Biochemist: A surface that mixes charged side chains with hydrophobic patches poses a chemical problem: a binder has to displace water without leaving polar groups unpartnered. Here that surface belongs to a YlxP-like protein from Marinococcus, and the binder is a nanobody.

The target sequence: MIGVVHVECMLYEASHLKQKRAVLQSVKTKLKQRNLSVAETDYQELWQRAALSIVNVHNEKAGAEKELQRAIHMIESYTEWEITSVHYEWL

The starting nanobody: QVQLQESGGGLVQPGGSLRLSCAASGDTSSIASYGWYRQAPGHQRELVAVKFRRGAELYTESVKGRFTISRDNARKMVYLQMNSLKPEDTAVYYCNADEVNPDSGDAELEEYWGQGTQVTVSS

Predicted starting complex, target first:
């Protein structure tokens, strides 16, 4: 089973790409430690927005769902941003 | 440390509505999300909806636009409003709470589950 979650965030206090990059690097590092593939998929040139897609491969859908939910929990734990959109895609 | 009790299931005609309730008790301070799952006979338990602590919502595709998850923090209640019900929504519905240790990147979720409430949609 291949599961994808698409997440969009707003960074309310970011005023430079460096501030956004620091948050994104930390999130990407933690997701990779959990064997999740992650990509920044939009808004690379904007300070105030981020779009991430996180991919998981699991032998059962329930396992993939829980791993993707762990990714969302971790993204949410960063108070520098607010999640504005979350949705699954199954392949 | 957390106990969940569902209520509000029942029999309803297609096109009808139900509102499921889940009462949470115990130490809910570390709960990162509440969710609803369902299991029909002969099928695996599947996600229906999740409400994350800071307000994000996630729905399985088959229920988008028909079901709404909500939370009342003061009463420690979680709800699932189910509209436009179809026979394929027939299942036992389970309330779930996930506890996350935010200090560890490798920490597993602690999952809490209710005992389930039956929803039957029949013509």
């Amino acid at each position: 089973m291949i599961g994808v979650v698409h997440v969009e965030c707003m960074l309310y206090e970011a005023s430079h790409l460096k501030q956004k990059r620091a948050v994104l690097q930390s999130v990407k590092t933690k997701l990779k430690q959990r064997n999740l593939s992650v990509a920044e998929t939009d808004y690379q040139e904007l300070w105030q927005r981020a779009a991430l897609s996180i991919v998981n491969v699991h032998n059962e859908k329930a396992g993939a769902e829980k791993e993707l939910q762990r990714a969302i929990h971790m993204i949410e734990s960063y108070t520098e941003w607010e999640i504005t959109s979350v949705h699954y895609e199954w392949l | 440390q957390v106990q969940l009790q569902e209520s509000g299931g029942g029999l309803v005609q297609p096109g009808g509505s139900l509102r499921l309730s889940c009462a949470a008790s115990g130490d809910t301070s570390s709960i990162a999300s509440y969710g609803w799952y369902r299991q029909a006979p002969g099928h695996q338990r599947e996600l229906v909806a999740v409400k994350f602590r800071r307000g994000a919502e996630l729905y399985t595709e088959s229920v988008k636009g028909r079901f709404t998850i909500s939370r009342d923090n003061a009463r420690k209640m979680v709800y699932l409003q189910m509209n436009s019900l179809k026979p394929e929504d027939t299942a036992v519905y389970y309330c779930n709470a996930d506890e996350v240790n935010p200090d560890s990147g490798d920490a597993e979720l602690e999952e809490y589950w209710g005992q389930g409430t039956q929803v039957t949609v029949s013509s």

Structural biologist: All the structures and outcomes here are computed predictions, untested by experiment. Numbering runs sequentially along each chain and follows no antibody scheme.

Biochemist: How's binding affected by changing the binder's Ala32 to Asp, Ser33 to Asp and Val100 to Thr?

Structural biologist: In CDR1, Ala32 rests against target His73 and Ser33 hydrogen-bonds to it; Val100, in CDR3, has no steady partner. Predicted binding suffers badly, and no reliable pose emerges. Adjacent carboxylates may be costly to bury there.

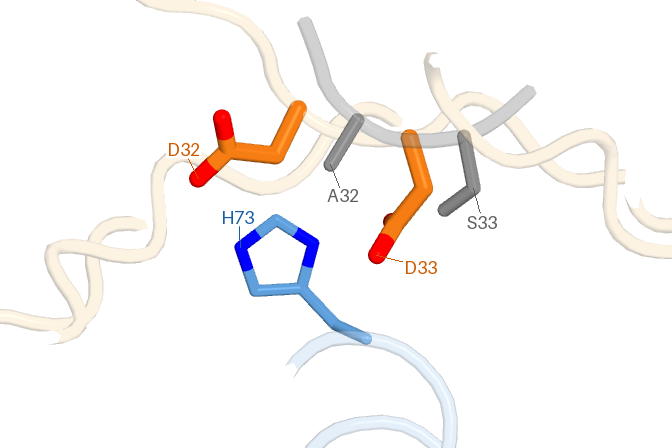
Ala32 to Asp and Ser33 to Asp beside target His73, with old side chains gray, new ones orange and target residues blue. Here and below, any dashes link polar atoms that lie close in one sampled model; the text goes by what most predictions agree on, which may be fewer bonds.

Biochemist: With Asn96 to Asp and Val100 to Trp, would the binder hold on more firmly?

Structural biologist: Of these CDR3 residues, only Asn96 grazes the target, at Lys66. The model says no, less firmly. Neither new side chain finds a steady partner, so the contacts don't explain the loss.

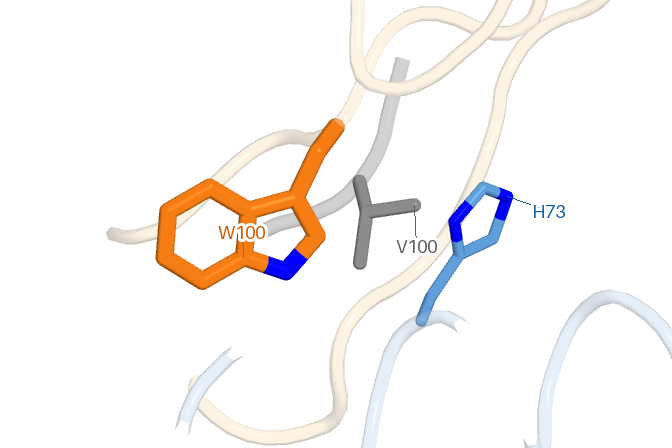
Val100 to Trp, with target His73.

Biochemist: How do Leu58 to Lys and Val100 to Pro alter recognition?

Structural biologist: Leu58, in CDR2, lies against target strand residues Val86, His87 and Tyr88, while Val100 is unengaged. Predicted recognition worsens greatly, leaving no dependable pose. A charge probably suits that largely hydrophobic patch poorly, though proline could also distort CDR3.

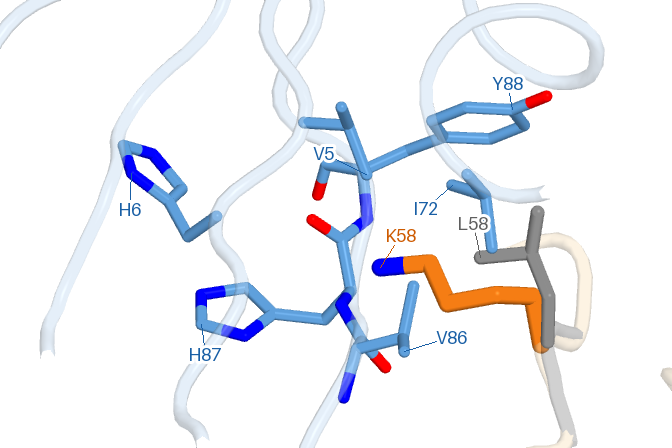
Leu58 to Lys, laid onto the earlier design's pose, with target Val5, His6, Ile72, Val86, His87 and Tyr88.

Biochemist: Is binding better after Arg54 to Lys, Val100 to Glu and Gly105 to Gln, or not?

Structural biologist: Only Arg54, in CDR2, has steady contacts, lying against target Glu76 and hydrogen-bonding to the backbone of Glu76, Tyr78 and Trp81. Binding is predicted to be worse. Lys54 misses target Trp81, perhaps because an amine spans fewer carbonyls than guanidinium. Glu100 meets target His73, which loses the binder's Ser33 and Phe52, and Gln105 stays free.

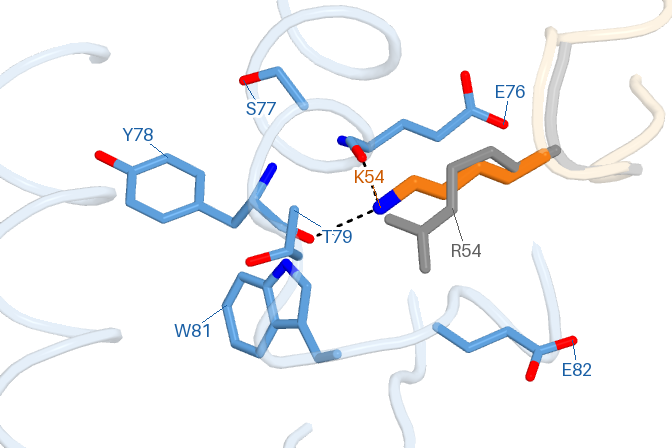
Arg54 to Lys, with target Glu76, Tyr78, Trp81 and Glu82.

Biochemist: What do Leu58 to Arg and Glu111 to Ala do to binding?

Structural biologist: Leu58 covers the target strand, and Glu111, in CDR3, leans on target Lys66. The computed effect is strongly negative, with no trustworthy pose. That again suggests positive charge is unwelcome at 58, although losing Glu111 may contribute.

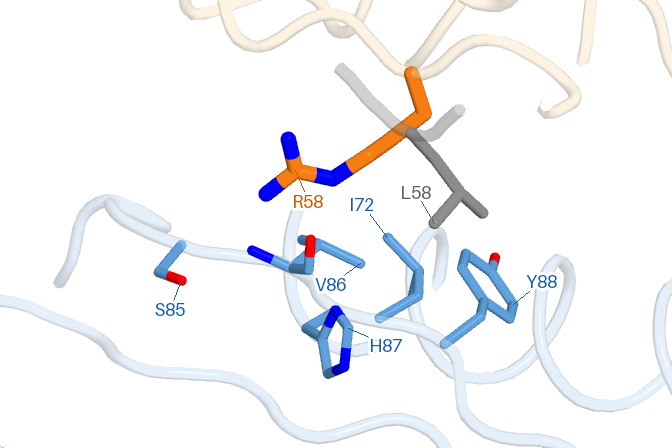
Leu58 to Arg, with target Ile72, Val86, His87 and Tyr88.

Biochemist: Would Phe52 to Tyr and Gly55 to Tyr give a firmer hold?

Structural biologist: In CDR2, Phe52 sits on target helix residues Ile72 and His73, and Gly55 brushes target Glu76. No, the predicted hold is weaker. Tyr52 adds a hydrogen bond to target Gln69 and Tyr55 reaches target Glu82, but Arg54 stops packing against target Glu76. The extra bulk may unsettle the loop.

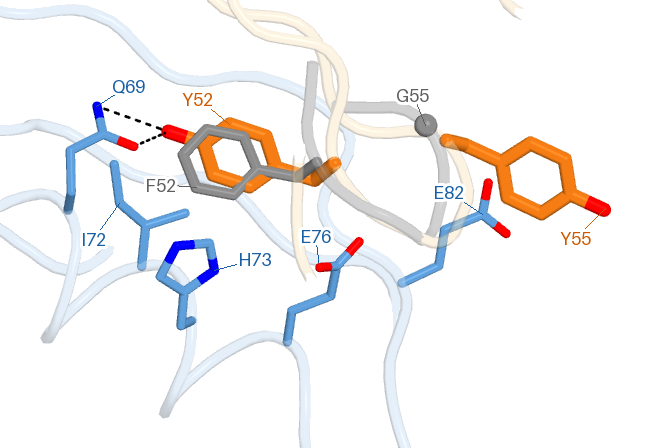
Phe52 to Tyr and Gly55 to Tyr, with target Gln69, Ile72, His73, Glu76 and Glu82.

Biochemist: How does recognition change with Ala32 to Asn and Phe52 to Trp?

Structural biologist: Both old residues touch target His73, and Phe52 also meets target Ile72. Modelled recognition worsens. Asn32 hydrogen-bonds to that histidine while Ser33 lets go, and Trp52 spreads onto target Gln69 and Glu76. Larger residues may crowd this part of the helix.

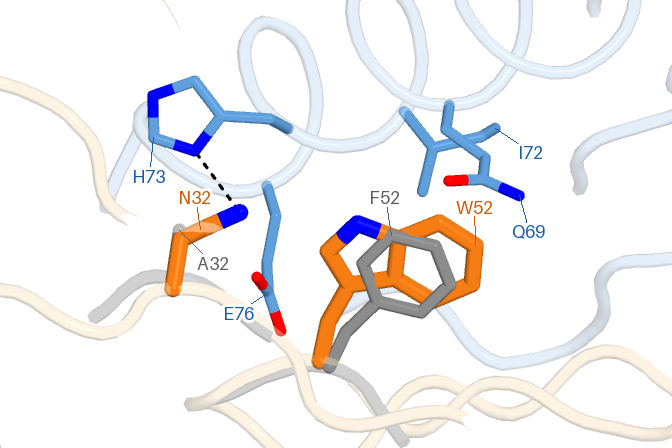
Phe52 to Trp and Ala32 to Asn, with target Gln69, Ile72, His73 and Glu76.

Biochemist: Is binding better after Pro102 to Leu and Ala107 to Tyr?

Structural biologist: In CDR3, Pro102 has no steady partner and Ala107 only skims target Arg34. Better, yes, in the prediction. Tyr107 lies against target His73 and Met74 and hydrogen-bonds to Ser77, which Leu102 grazes. Covering more helix apparently outweighs the contacts lost by the binder's Ala32, Ser33 and Arg53. This mutant replaces the starting design as the current lead.

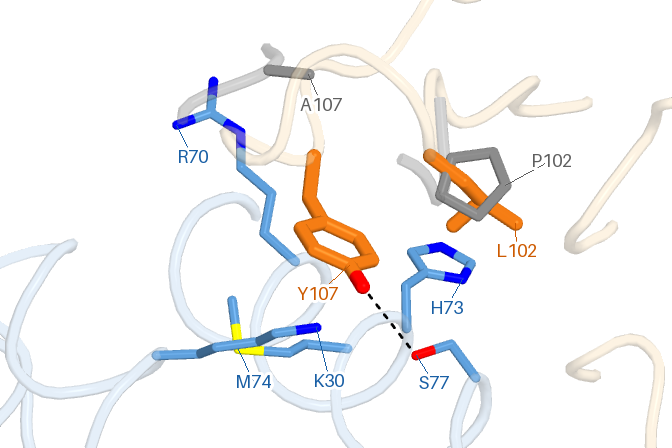
Ala107 to Tyr and Pro102 to Leu, with target Arg70, His73, Met74 and Ser77.

Biochemist: How's binding affected by Arg54 to Phe and Asp98 to Gln?

Structural biologist: Arg54 holds the target backbone at the helix end, and Asp98, in CDR3, forms a salt bridge with target Lys66. The predicted effect is negative. Phe54 nestles against target Ile72, Glu76, Ile83 and Val86, while Gln98 hydrogen-bonds to target Gln69 and His73. These seemingly fail to repay the lost backbone bonds and charge pair.

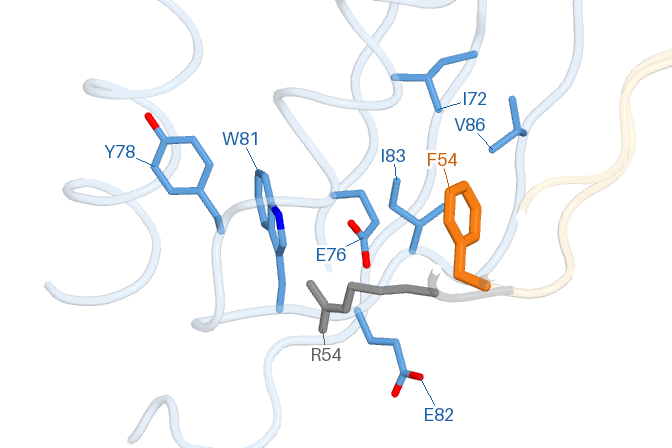
Arg54 to Phe, with target Ile72, Glu76, Ile83 and Val86.

Biochemist: Had the binder carried Arg54 to Thr and Leu109 to Gln, would it grip more firmly?

Structural biologist: Arg54 makes those backbone bonds, and Leu109, in CDR3, lies along target Lys66 and Arg70. No, the expected grip is far weaker, without a credible pose. Threonine is probably too short to stand in for arginine, and glutamine may suit the hydrocarbon stems of those target residues less than leucine does.

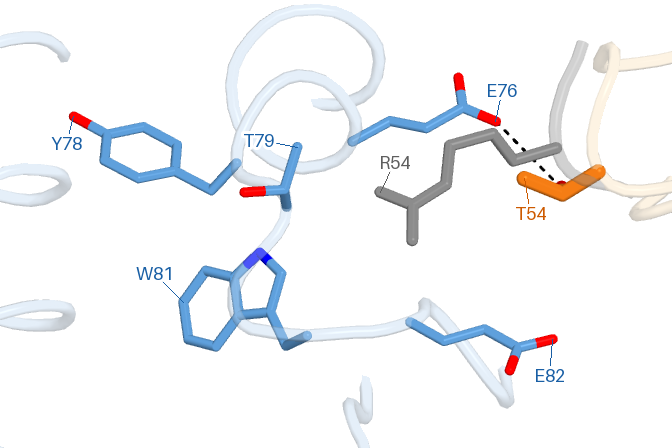
Arg54 to Thr, with target Glu76, Tyr78, Thr79, Trp81 and Glu82.

Biochemist: How is recognition altered by Arg54 to Thr with Asp106 to Trp and Glu111 to Tyr?

Structural biologist: Besides Arg54's network, this involves Asp106's backbone hydrogen bond to target Arg34 and Glu111's contact with target Lys66. Computed recognition worsens sharply, and the pose is too uncertain to read. Thr54 is again a suspect, but it isn't isolated.

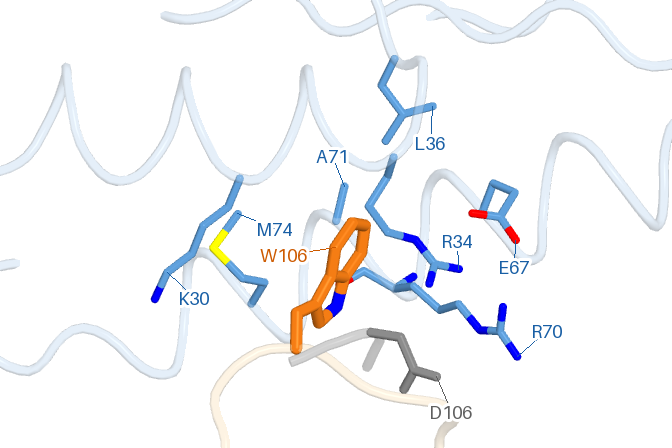
Asp106 to Trp, with target Lys30, Arg34, Arg70 and Met74.

Biochemist: After Phe52 to Trp and Tyr107 to Leu, is binding better or not?

Structural biologist: Phe52 touches target Ile72 and His73; Tyr107 touches target His73, Met74 and Ser77. Predicted binding is worse. Trp52 gains a hydrogen bond to the histidine and Leu107 settles against target Arg34, Arg70 and Met74, but framework Tyr37 loses its bond to target Lys66. Every mutant enlarging Phe52 so far falls short, hinting at limited room.

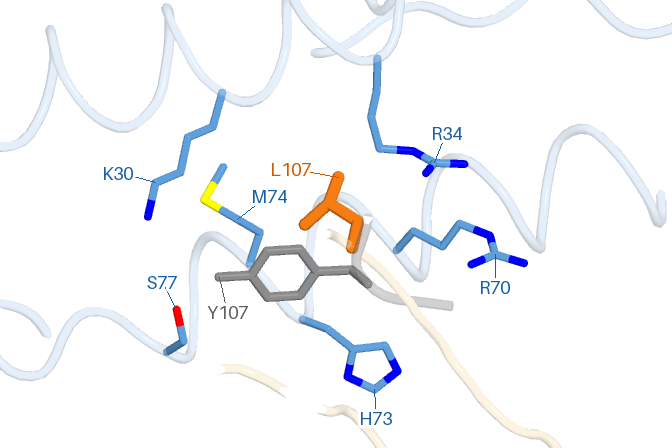
Tyr107 to Leu, with target Arg34, Arg70, His73, Met74 and Ser77.

Biochemist: How do Ala32 to Ser and Gly105 to Pro affect binding?

Structural biologist: Ala32 now only brushes target His73 and Glu76, and Gly105 has no steady contact. Positively, according to the model. Ser32 stays peripheral, while Pro105's backbone hydrogen-bonds to target Arg34. Ser33 regains target His73, and Leu102 settles onto target His73 and Met74 as Tyr107 leaves target His73 and Ser77. Proline may stiffen CDR3 usefully, though either replacement could be responsible. Both join the current lead.

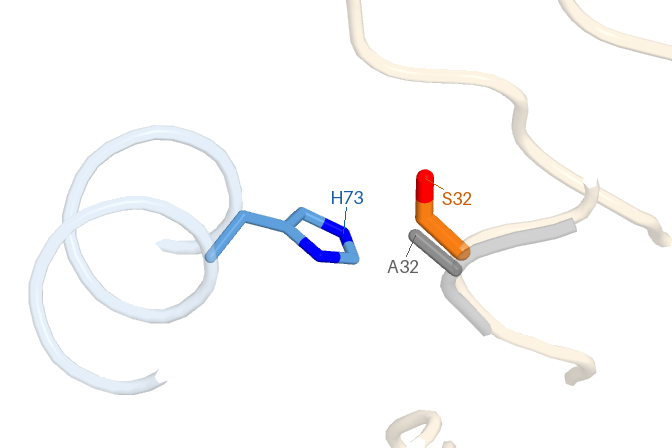
Ala32 to Ser, with target His73.

Biochemist: Would the binder hold more tightly with Asp98 to Leu and Tyr107 to Arg?

Structural biologist: Asp98 pairs with target Lys66, and Tyr107 now rests on target Arg34, Arg70 and Met74. No, less tightly, as modelled. Leu98 merely grazes target Gln69 and His73, and Arg107 finds no steady partner, plausibly repelled by the target's arginines. New salt bridges from the binder's Glu108 and Glu111 don't appear to compensate.

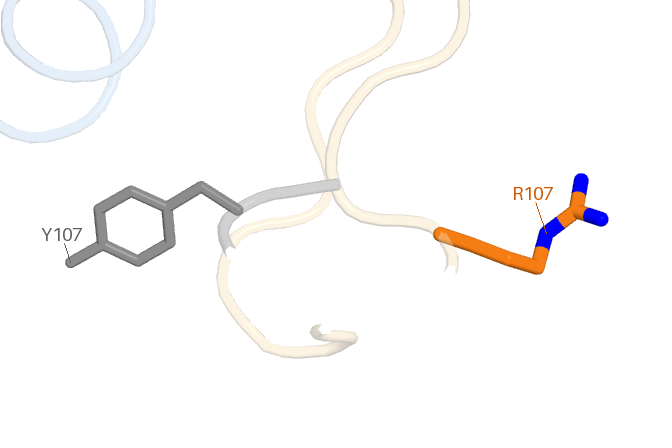
Tyr107 to Arg, with the old binder laid onto the new pose and no target residue close enough to draw.

Biochemist: What happens to recognition with Arg53 to Ile and Leu102 to Ala?

Structural biologist: Arg53, in CDR2, hardly reaches target Glu76, whereas Leu102 covers target His73 and Met74. Predicted recognition deteriorates greatly. Ile53 remains marginal, Ala102 loses the contacts, and Tyr107 leaves target Arg34. Lost hydrophobic cover is a likely cause, though Arg53 may matter beyond its contacts.

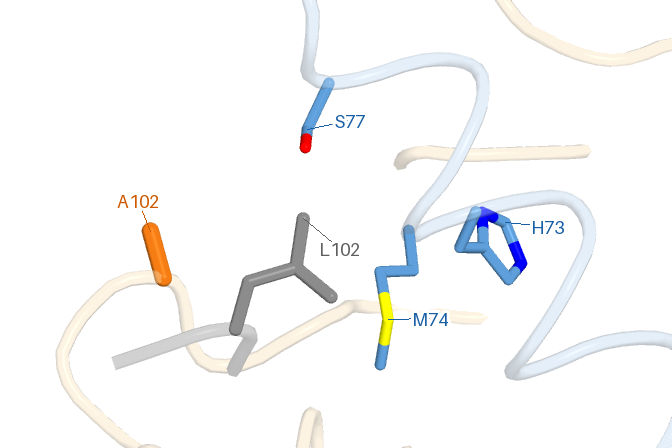
Leu102 to Ala, with target His73, Met74 and Ser77.

Biochemist: Is binding better following Ser29 to Phe, Leu58 to Met and Glu99 to Ile, or not?

Structural biologist: Only Leu58 steadily touches the target, at Val86, His87 and Tyr88. Yes, predicted binding is better. Met58 trades target His87 for Gln69, which Phe52 now also reaches, and framework Leu47 engages target Glu65. Flexible, nonpolar methionine may fit well between strand and helix, but Phe29 and Ile99, despite lacking steady contacts, could help indirectly. All three enter the current lead.

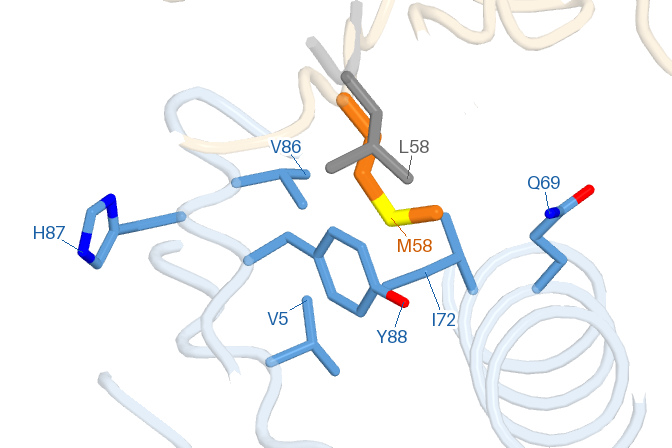
Leu58 to Met, with target Gln69, Val86, His87 and Tyr88.

Biochemist: How's binding affected by Arg53 to His and Val100 to Asn?

Structural biologist: Arg53 still just skims target Glu76, and Val100 now leans on target His73. Very negatively, the prediction says. His53 and Asn100 keep much the same contacts, so these don't explain the drop. Losing a positive charge near the glutamate, or burying an amide, might.

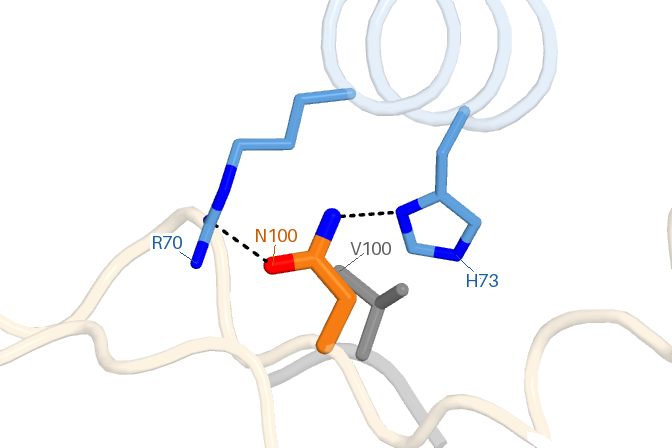
Val100 to Asn, with target Arg70 and His73.

Biochemist: Given Met58 to Leu and Asp98 to Asn, would the hold be firmer?

Structural biologist: Met58 touches target Gln69, Val86 and Tyr88, and Asp98 pairs with target Lys66. No, the computed hold is less firm. Leu58 resumes its earlier strand contacts, Asn98 has no steady partner, and target Lys66 loses Tyr37 while gaining a salt bridge to Glu111. Neutralising Asp98 plausibly hurts, though the reversion may share the blame.

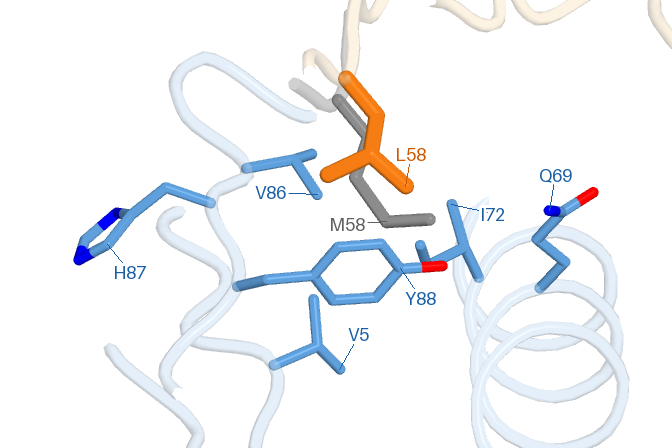
Met58 to Leu, with target Gln69, Val86, His87 and Tyr88.

Biochemist: Which design comes out best overall?

Structural biologist: The one carrying Ser29 to Phe, Ala32 to Ser, Leu58 to Met, Glu99 to Ile, Pro102 to Leu, Gly105 to Pro and Ala107 to Tyr. It is predicted to bind far better than the start, with a confidently modelled interface.

Its sequence: QVQLQESGGGLVQPGGSLRLSCAASGDTFSISSYGWYRQAPGHQRELVAVKFRRGAEMYTESVKGRFTISRDNARKMVYLQMNSLKPEDTAVYYCNADIVNLDSPDYELEEYWGQGTQVTVSS

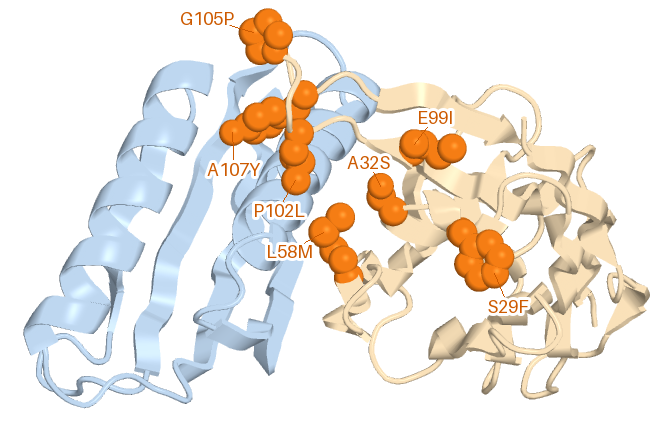
The whole final complex, target pale blue and binder pale orange, with side chains that differ from the start as orange spheres.

Biochemist: So what does this target want from a binder?

Structural biologist: Because the replacements come in groups, individual roles are inferred. The predictions favor arginine at binder position 54 to bond with the backbone at the target's helix end, and Asp98 with Tyr37 to meet target Lys66. They favor uncharged cover elsewhere: Phe52 on target Ile72 and His73, methionine or leucine at 58 on the strand, Val100 and Leu102 around target His73, Tyr107 by target Met74, and Leu109 along target Lys66 and Arg70. They lean toward keeping Arg53, a small residue at 32 and proline at 105.

They disfavor positive charge at binder positions 58 and 107, paired acids at 32 and 33, bulkier rings at 52, a neutral residue at 98, and shorter side chains at 54 or 102. Extra contacts alone are a poor guide, since several mutants gain them and still lose predicted binding.